The target is the biopolymer transport protein ExbD/TolR from Oxalobacteraceae, possibly a single domain of it.

Target sequence: MVNIDIDFDGTILWDGNVIPDHASLEEHMRAVAAIPDQPEMHLRPNKLVAYKTVASVMAAAQRLGVTKIGMVGNEQFVD

Starting nanobody, numbered sequentially along the chain: QVQLQESGGGLVQAGGSLRLSCAASRSISDADSMNWYRQPPGMQRELVATIFRLGIIFYADSVKGRFTISRDRARNTVYLQMNSLKPEDTGVYYCNAEYYNPSLDDLDDYWGQGTQVTVSS

The predicted pose of the binder on its target:
């Protein structure tokens, strides 16, 4: 399981470690996507974080082939 | 290019319900997200709800528990069910789709023309 925290100022933490930029986030996601049985990824945005930051993280995950991602405390089903 | 057409807006009494539809000219299954925004009178456009390609849904706090976003992939249509409407929900509601553009390594935004929702007290 991988926890991605997004702090109120947009700082991204990957299992508690700060992700300094977009390229690093993408490298972490590529590594997860390369695992045949991907771990569950839990996105935990701070209540105050800007939506655009959350959307950017989700778009990267979707584009880079992450298939097991959910939002903690706000799990939703579609389709 | 993607064309989005909203429908279902109108005048409704406070406490009432409306269902907005957004028909897309391109497969919504390929969009990274489908979004509803609204622009209240004299204010900036604000996000209302999002459905991501993988099915994760996000709502603005002001509408959570009252609004429901959904999609019908077969009909290329996204919906916003709005219940327990309040006068502050008044505004123009816009459908927005984001598609990844690999040439620009960025998301392309496509917008509908909007549908008016007016909630009277």
């Amino acid at each position: 399981m991988v926890n991605i925290d997004i702090d109120f100022d947009g700082t991204i933490l990957w299992d508690g470690n700060v992700i300094p930029d977009h390229a690093s986030l993408e490298e972490h996601m590529r590594a997860v996507a390369a695992i045949p049985d991907q771990p569950e990824m839990h996105l935990r945005p701070n209540k105050l974080v800007a939506y655009k930051t959350v959307a950017s993280v989700m778009a990267a995950a979707q584009r880079l082939g992450v298939t097991k991602i959910g939002m903690v405390g706000n799990e939703q089903f579609v389709d | 290019q993607v064309q989005l057409q909203e429908s279902g807006g109108g005048l409704v009494q406070a406490g009432g319900s409306l269902r907005l539809s957004c028909a897309a000219s391109r497969s919504i299954s390929d969009a990274d997200s489908m979004n509803w925004y609204r622009q209240p009178p004299g204010m900036q456009r604000e996000l209302v709800a999002t459905i991501f390609r993988l099915g994760i849904i996000f709502y603005a706090d002001s509408v959570k528990g009252r609004f429901t976003i959904s999609r019908d992939r077969a009909r290329n249509t996204v919906y916003l069910q709005m219940n327990s409407l309040k006068p502050e929900d008044t505004g123009v509601y816009y459908c927005n789709a984001e598609y990844y553009n690999p040439s620009l390594d960025d998301l392309d935004d496509y917008w509908g023309q909007g549908t008016q929702v007016t909630v009277s007290s």

None of these binders has been made or tested, so all structures and binding effects are computed predictions.

Trial 1 edits the binder's Phe52 to Met in CDR2 and Tyr100 to Asp in CDR3. Think of the pair as a major downgrade to predicted binding. In the parent, Phe52 lies against the target's helical residues Tyr51, Ala55 and Met58, while Tyr100 rests on target Arg63. The variant cannot be placed with confidence. Removing two broad aromatic surfaces probably costs too much packing, even though Asp could in principle pair with Arg63.

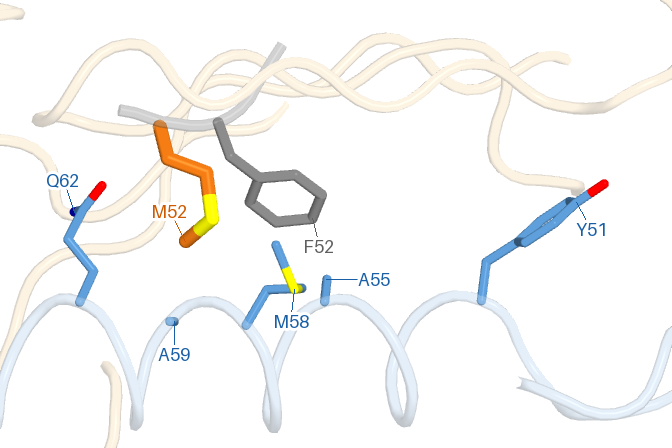
Phe52 to Met beside target Tyr51, Ala55 and Met58, with the old side chain gray, the new one orange and target residues blue. Each close-up shows one of several predicted models, with close polar atoms joined by dashes; the text counts only contacts that most of the models share.

Trial 2 edits Arg53 to Lys and Phe58 to Met, both in CDR2. Carrying these, the binder is predicted to attach more firmly. Lys53 keeps a backbone hydrogen bond and packing with target Gln62, dropping only Arg's bond to the Gln62 backbone. Binder Phe58 has no lasting contact, whereas Met reaches target Met71 and Phe77, perhaps because a flexible chain fits there more easily. Hydrogen bonds around target Tyr51 also rearrange. Both edits pass into the new parent.

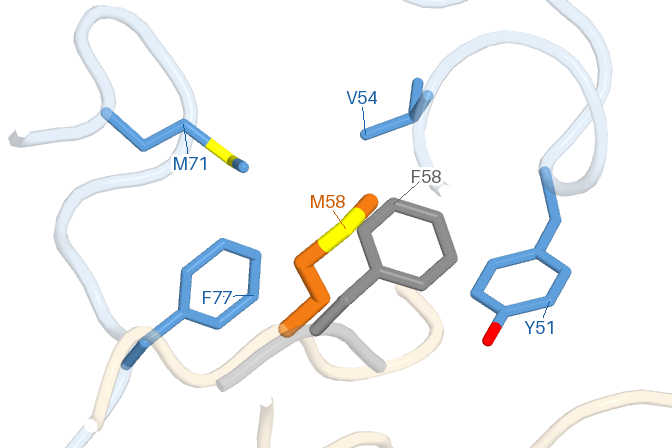
Binder Phe58 to Met, with target Met71 and Phe77.

Trial 3 edits Glu98 to Leu in CDR3. For this variant, the computed strength of binding grows. Glu98 forms a salt bridge with target Lys52 in the starting design, but in the parent it instead hydrogen bonds to and packs against target Tyr51. Leu packs against both, and binder Asn35 and Phe52 gain packing on Tyr51. A nonpolar side chain appears to suit the ring and the lysine's hydrocarbon stem better than a partly buried charge does. Leu98 is carried forward.

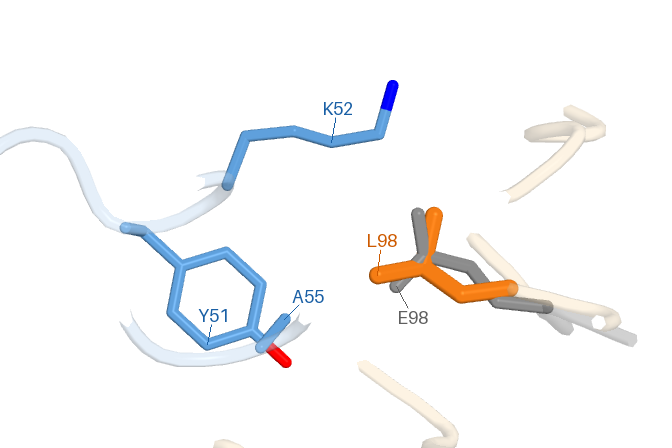
Glu98 to Leu, with target Tyr51, Lys52 and Ala55.

Trial 4 edits Leu54 to Tyr and Ile57 to Val in CDR2. In silico, affinity declines relative to the parent. Tyr54 retains Leu's contacts with target Gln62 and adds a hydrogen bond to its backbone. Val57 trades packing on target Val78 for packing and a backbone hydrogen bond with Gln76. Binder Leu98, however, loses touch with target Lys52, so the new bonds may come at the price of a shifted fit.

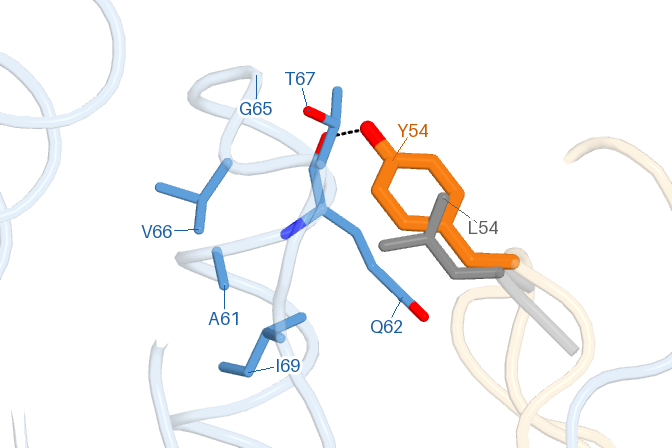
Leu54 to Tyr, with target Gln62, Val66 and Ile69.

Trial 5 edits Tyr100 to Asn. After this, the binder is expected to bind far more loosely. The tyrosine lies against target Arg63, but the short Asn only grazes it. Binder Leu98 also comes away from target Lys52, and Leu107 from target Ala55. As a lone edit, this shows that Tyr100 matters, probably because its ring offers the arginine a flat surface and steadies the rest of CDR3.

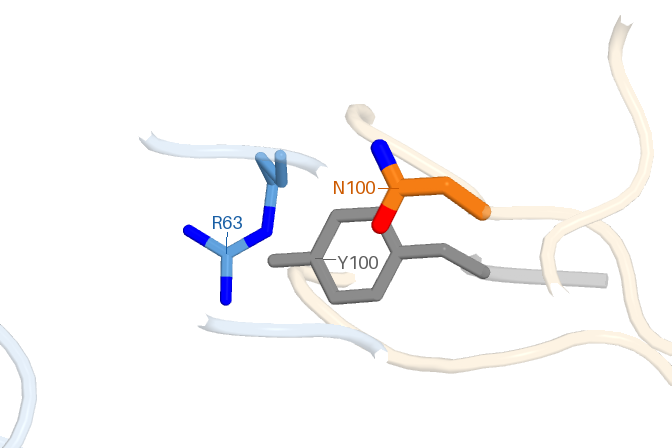
Tyr100 to Asn, with target Arg63.

Trial 6 edits Gly55 to Tyr in CDR2. Think of it as a downgrade to modelled binding. The glycine just brushes target Val78, and the tyrosine finds no stable partner. Binder Asp32 gains a hydrogen bond to target Gln62, so the contacts do not explain the decline. The loop may need a backbone shape that glycine adopts more readily.

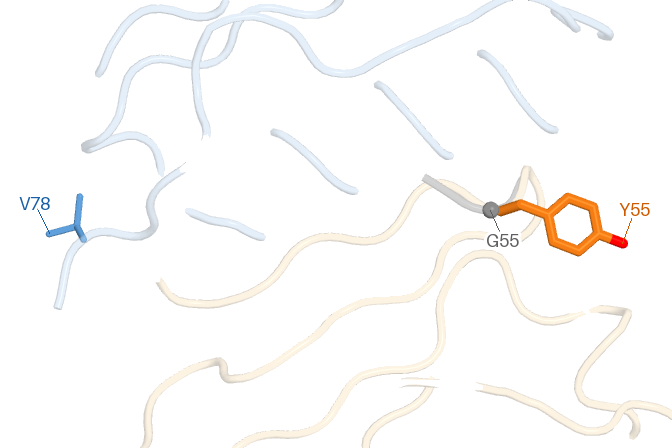
Gly55 to Tyr, with target Val78.

Trial 7 edits Lys53 to Arg in CDR2 and Leu104 to Thr in CDR3. Carrying both, the binder should attach with about equal predicted firmness. Arg53 restores the hydrogen bond to the backbone of target Gln62, and neither residue at 104 holds a contact. Lys and Arg thus look interchangeable, which hints that binder Met58 supplies the gain in trial 2. The parent is unchanged.

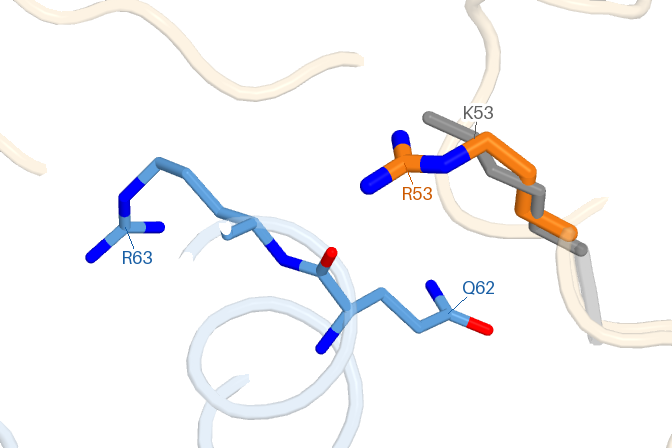
Lys53 to Arg, with target Gln62 and Arg63.

Trial 8 edits Leu54 to Thr in CDR2 and Asp105 to Trp in CDR3. For this variant, the predicted strength of binding shrinks sharply. Thr54 adds a hydrogen bond to target Gln62. Trp105 replaces a repulsive approach to target Glu26 with packing on His22 and Glu26, and binder Asp32 gains a salt bridge to target Arg63. Yet Leu98 loses target Lys52 and Leu107 loses target Ala59. These nonpolar contacts along the helix may be worth more than the additions.

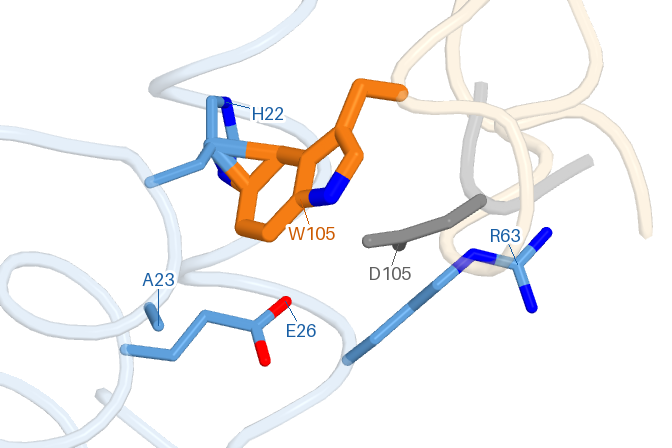
Asp105 to Trp, with target His22, Glu26 and Arg63.

Trial 9 edits Asn35 to Thr in CDR1 and Leu54 to Asp in CDR2. In silico, affinity falls far below the parent's. Asn35 hydrogen bonds to and packs against target Tyr51, and Leu54 lies on target Gln62. The variant has no reliable pose. Thr may be too short to reach the tyrosine, and Asp puts a charge near the target's nonpolar Val66 and Ile69, but either edit could be responsible.

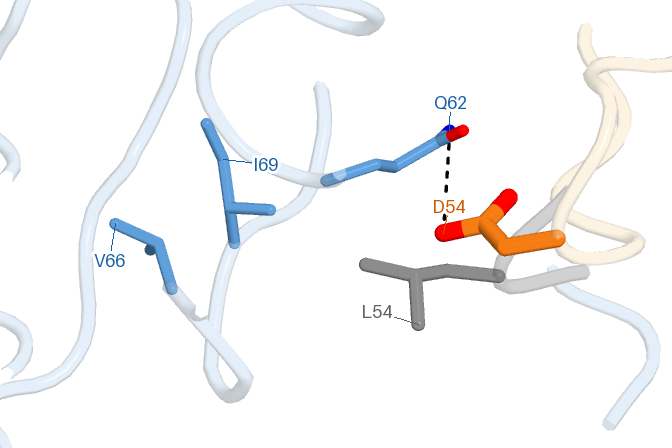
Leu54 to Asp, with target Gln62, Val66 and Ile69.

Trial 10 edits Ile56 to Gly in CDR2 and Leu107 to Tyr in CDR3. After these, the binder likely binds much more loosely, by prediction. In the parent, Ile56 covers target Met58, Ile69 and Met71, while Leu107 fits against target Ala55, Ser56 and Ala59. No dependable placement emerges. Gly plausibly leaves the first patch bare, while Tyr may be too large for the close fit against the helix.

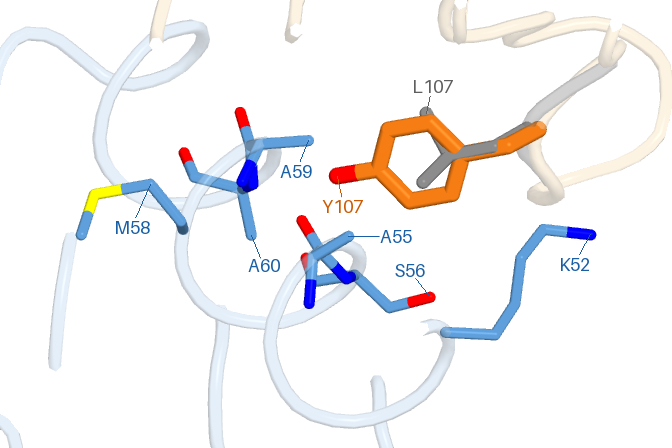
Leu107 to Tyr, overlaid on the parent's pose, with target Ala55, Ser56 and Ala59.

Trial 11 edits Leu54 to Ala and Asp105 to Pro. Think of this combination as a predicted downgrade to binding. Ala54 keeps the backbone hydrogen bond and packing with target Gln62, though with less surface to offer. Pro105 removes the like charge near target Glu26 and makes no contact of its own. Binder Leu98 slips off target Lys52. The smaller side chain or a stiffened CDR3 could outweigh the relief from repulsion.

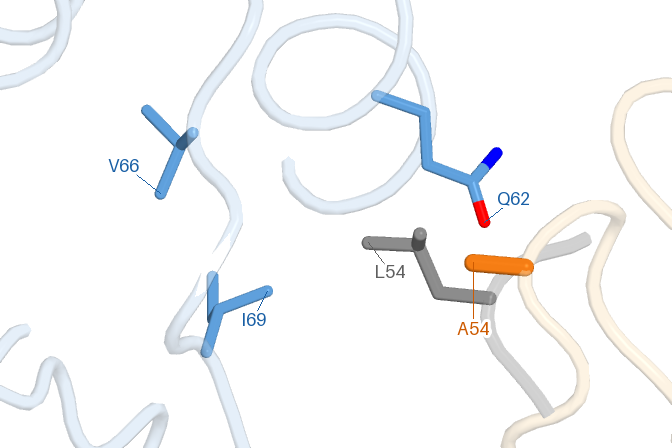
Leu54 to Ala, with target Gln62, Val66 and Ile69.

Trial 12 edits Asn35 to Trp and Leu54 to Tyr. Carrying the two, the binder is expected to attach far less firmly. Its position becomes uncertain, so the parent's contacts from Asn35 to target Tyr51 and Leu54 to target Gln62 have no clear replacements. Tyr54 still allows a pose in trial 4, which casts suspicion on Trp35, a large ring that probably crowds Tyr51.

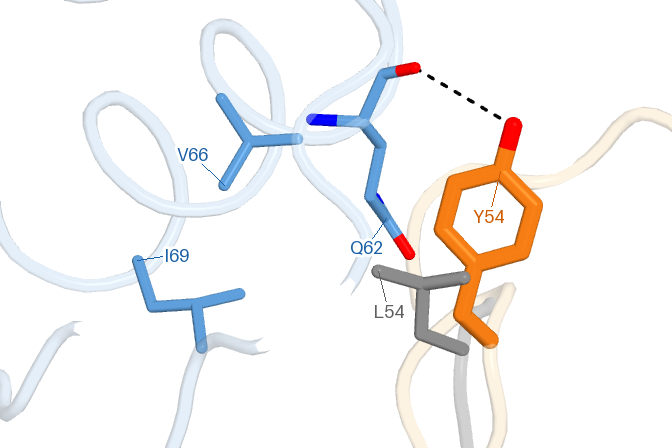
Leu54 to Tyr, with target Gln62, Val66 and Ile69.

Trial 13 edits Ser33 to Asp in CDR1 and Ile56 to Arg in CDR2. For this variant, modelled binding strength drops steeply. Ser33 hydrogen bonds to target Tyr51, and Ile56 sits on target Met58, Ile69 and Met71. With charges at both positions, no convincing complex forms. Burying either charge would be costly, and Arg in particular seems a poor match for the nonpolar patch.

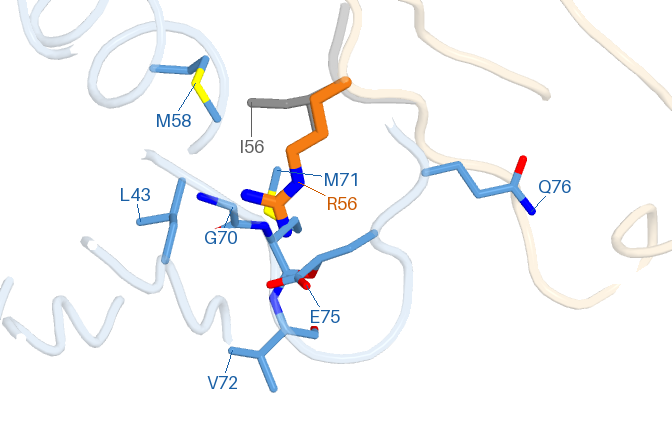
Ile56 to Arg, overlaid on the parent's pose, with target Met58, Gly70 and Met71.

Trial 14 edits Lys53 to Phe and Tyr100 to Phe. In silico, the variant's affinity is lower than the parent's. Phe53 keeps the backbone hydrogen bond and packing with target Gln62, and Phe100 still rests on target Arg63, so the contacts give no explanation. Both edits remove a polar group, and either the lysine's charge or the tyrosine's hydroxyl may be useful.

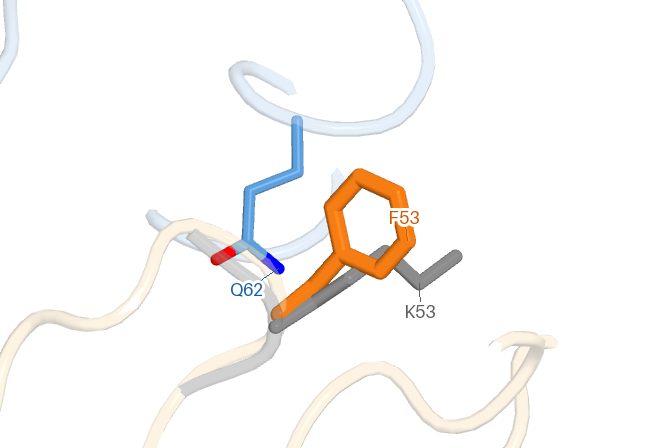
Lys53 to Phe, with target Gln62.

Trial 15 edits the binder's Phe52 to Trp and Leu98 to Asn. After these edits, predicted binding is much looser. Trp52 keeps target Tyr51, Ala55 and Met58 but misses Met71, and Asn98 holds neither of Leu's partners, target Tyr51 and Lys52. Binder Ser33 loses its hydrogen bond to Tyr51, and Asn35 and Thr50 lose their packing on it. The pocket around that tyrosine seems to open, through the larger ring, the missing leucine or both.

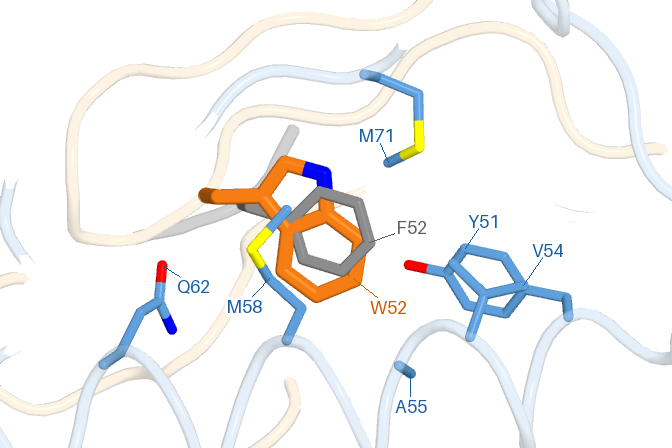
Phe52 to Trp, with target Tyr51, Ala55, Met58 and Met71.

Trial 16 edits Ile56 to Val and Asp105 to Glu. Think of these as an upgrade to computed binding. Val56 gives up target Ile69 but stays on target Met58 and Met71. Glu105 has no steady contact and, though still negative, no longer sits close to target Glu26. Binder Asp32 gains a hydrogen bond to target Gln62. Eased repulsion with the nonpolar patch still covered is a plausible reason, though neither edit is tested alone. Both join the parent.

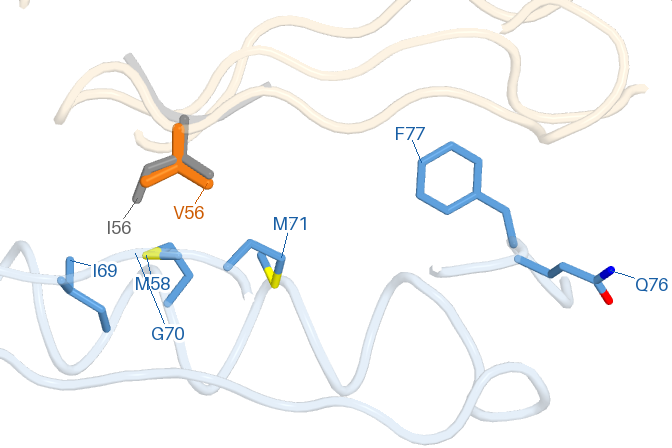
Ile56 to Val, with target Met58, Ile69 and Met71.

Trial 17 edits Lys53 to Ser and Leu54 to Gly. Carrying them, the binder is predicted to hold on much less firmly. Both positions keep their backbone hydrogen bonds to target Gln62, and Ser adds another bond, but neither packs against it any longer. Binder Gly55 gains a backbone bond with target Val78, while Asp32 loses a bond to Gln62 and Leu98 leaves target Lys52. Hydrogen bonds apparently cannot replace the side chains flanking Gln62.

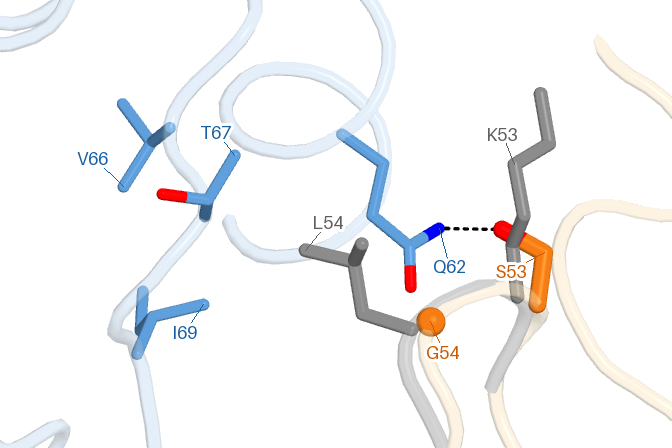
Leu54 to Gly and Lys53 to Ser, with target Gln62, Val66 and Ile69.

Trial 18 edits the binder's Phe52 to Leu and Tyr59 to Leu, both in CDR2. For this variant, the expected strength of binding shrinks greatly. Phe52 spans target Tyr51, Ala55 and Met58, whereas Tyr59 only skims target Phe77. As in trial 1, a variant without the Phe52 ring has no trustworthy pose. That makes the ring the likelier cause, although each trial includes a second edit.

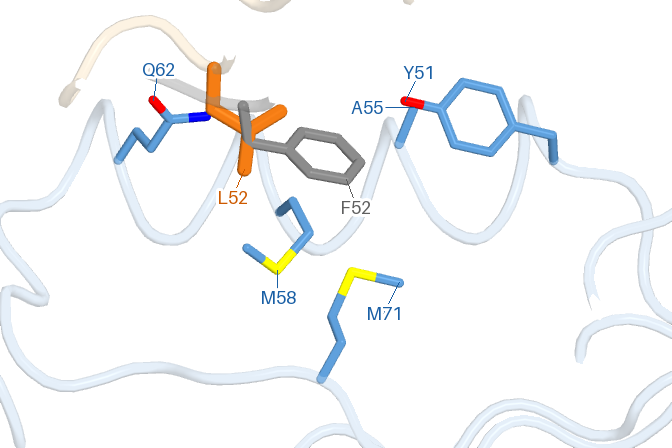
Phe52 to Leu, with target Tyr51, Ala55 and Met58.

Trial 19 edits Lys53 to Arg and Leu54 to Pro. In silico, affinity declines sharply relative to the parent. Both residues still pack against target Gln62, but their backbone hydrogen bonds to it vanish, as do those from binder Asp32. Leu98 also loses target Lys52. Since Arg53 is tolerated in trial 7, the probable cause is proline, which has no backbone NH to donate and restricts the loop's shape.

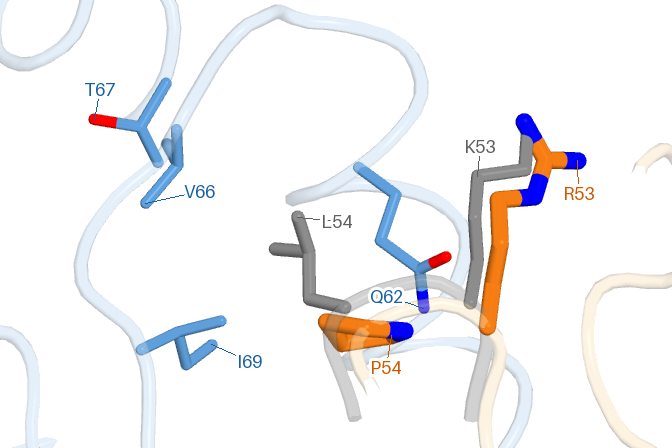
Leu54 to Pro and Lys53 to Arg, with target Gln62, Val66 and Ile69.

The best design overall comes from trial 16 and carries Arg53 to Lys, Ile56 to Val, Phe58 to Met, Glu98 to Leu and Asp105 to Glu. It is predicted to bind far better than the starting nanobody, with moderate confidence in the modelled interface.

Final sequence: QVQLQESGGGLVQAGGSLRLSCAASRSISDADSMNWYRQPPGMQRELVATIFKLGVIMYADSVKGRFTISRDRARNTVYLQMNSLKPEDTGVYYCNALYYNPSLEDLDDYWGQGTQVTVSS

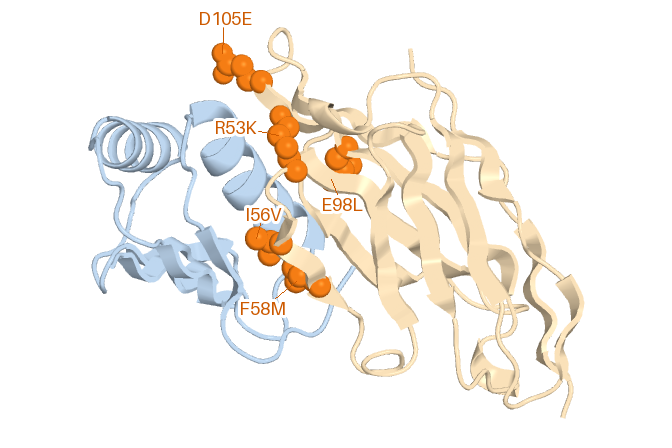
The final complex, with the target pale blue, the binder pale orange and side chains that differ from the start shown as orange spheres.

The predictions favor a binder that closely covers the target helix from Tyr51 to Arg63. Target Tyr51 wants small hydrogen-bonding partners, here Ser33 and Asn35, within a pocket completed by binder Leu47, Thr50, Phe52 and Leu98. Phe is the preferred fit at binder position 52, and Leu does better than Glu at 98, despite the nearby target Lys52. Target Met58 and Met71 suit moderately sized nonpolar side chains such as binder Val56 and Met58, and target Ala55 and Ala59 suit Leu107.

Farther along the helix, target Gln62 wants backbone hydrogen bonds from binder positions 32, 53 and 54, together with packing from Lys or Arg at 53 and Leu at 54. Target Arg63 is best met by Tyr100.

The predictions argue against shrinking Tyr100, replacing Gly55 with a bulky residue, or holding a negative charge close to target Glu26. With less certainty, because the edits come in pairs, they also disfavor proline or very small residues at binder position 54, glycine or a charge at 56, and large rings at 35 or 107. Extra hydrogen bonds are no reason to accept an edit that loosens packing along the helix.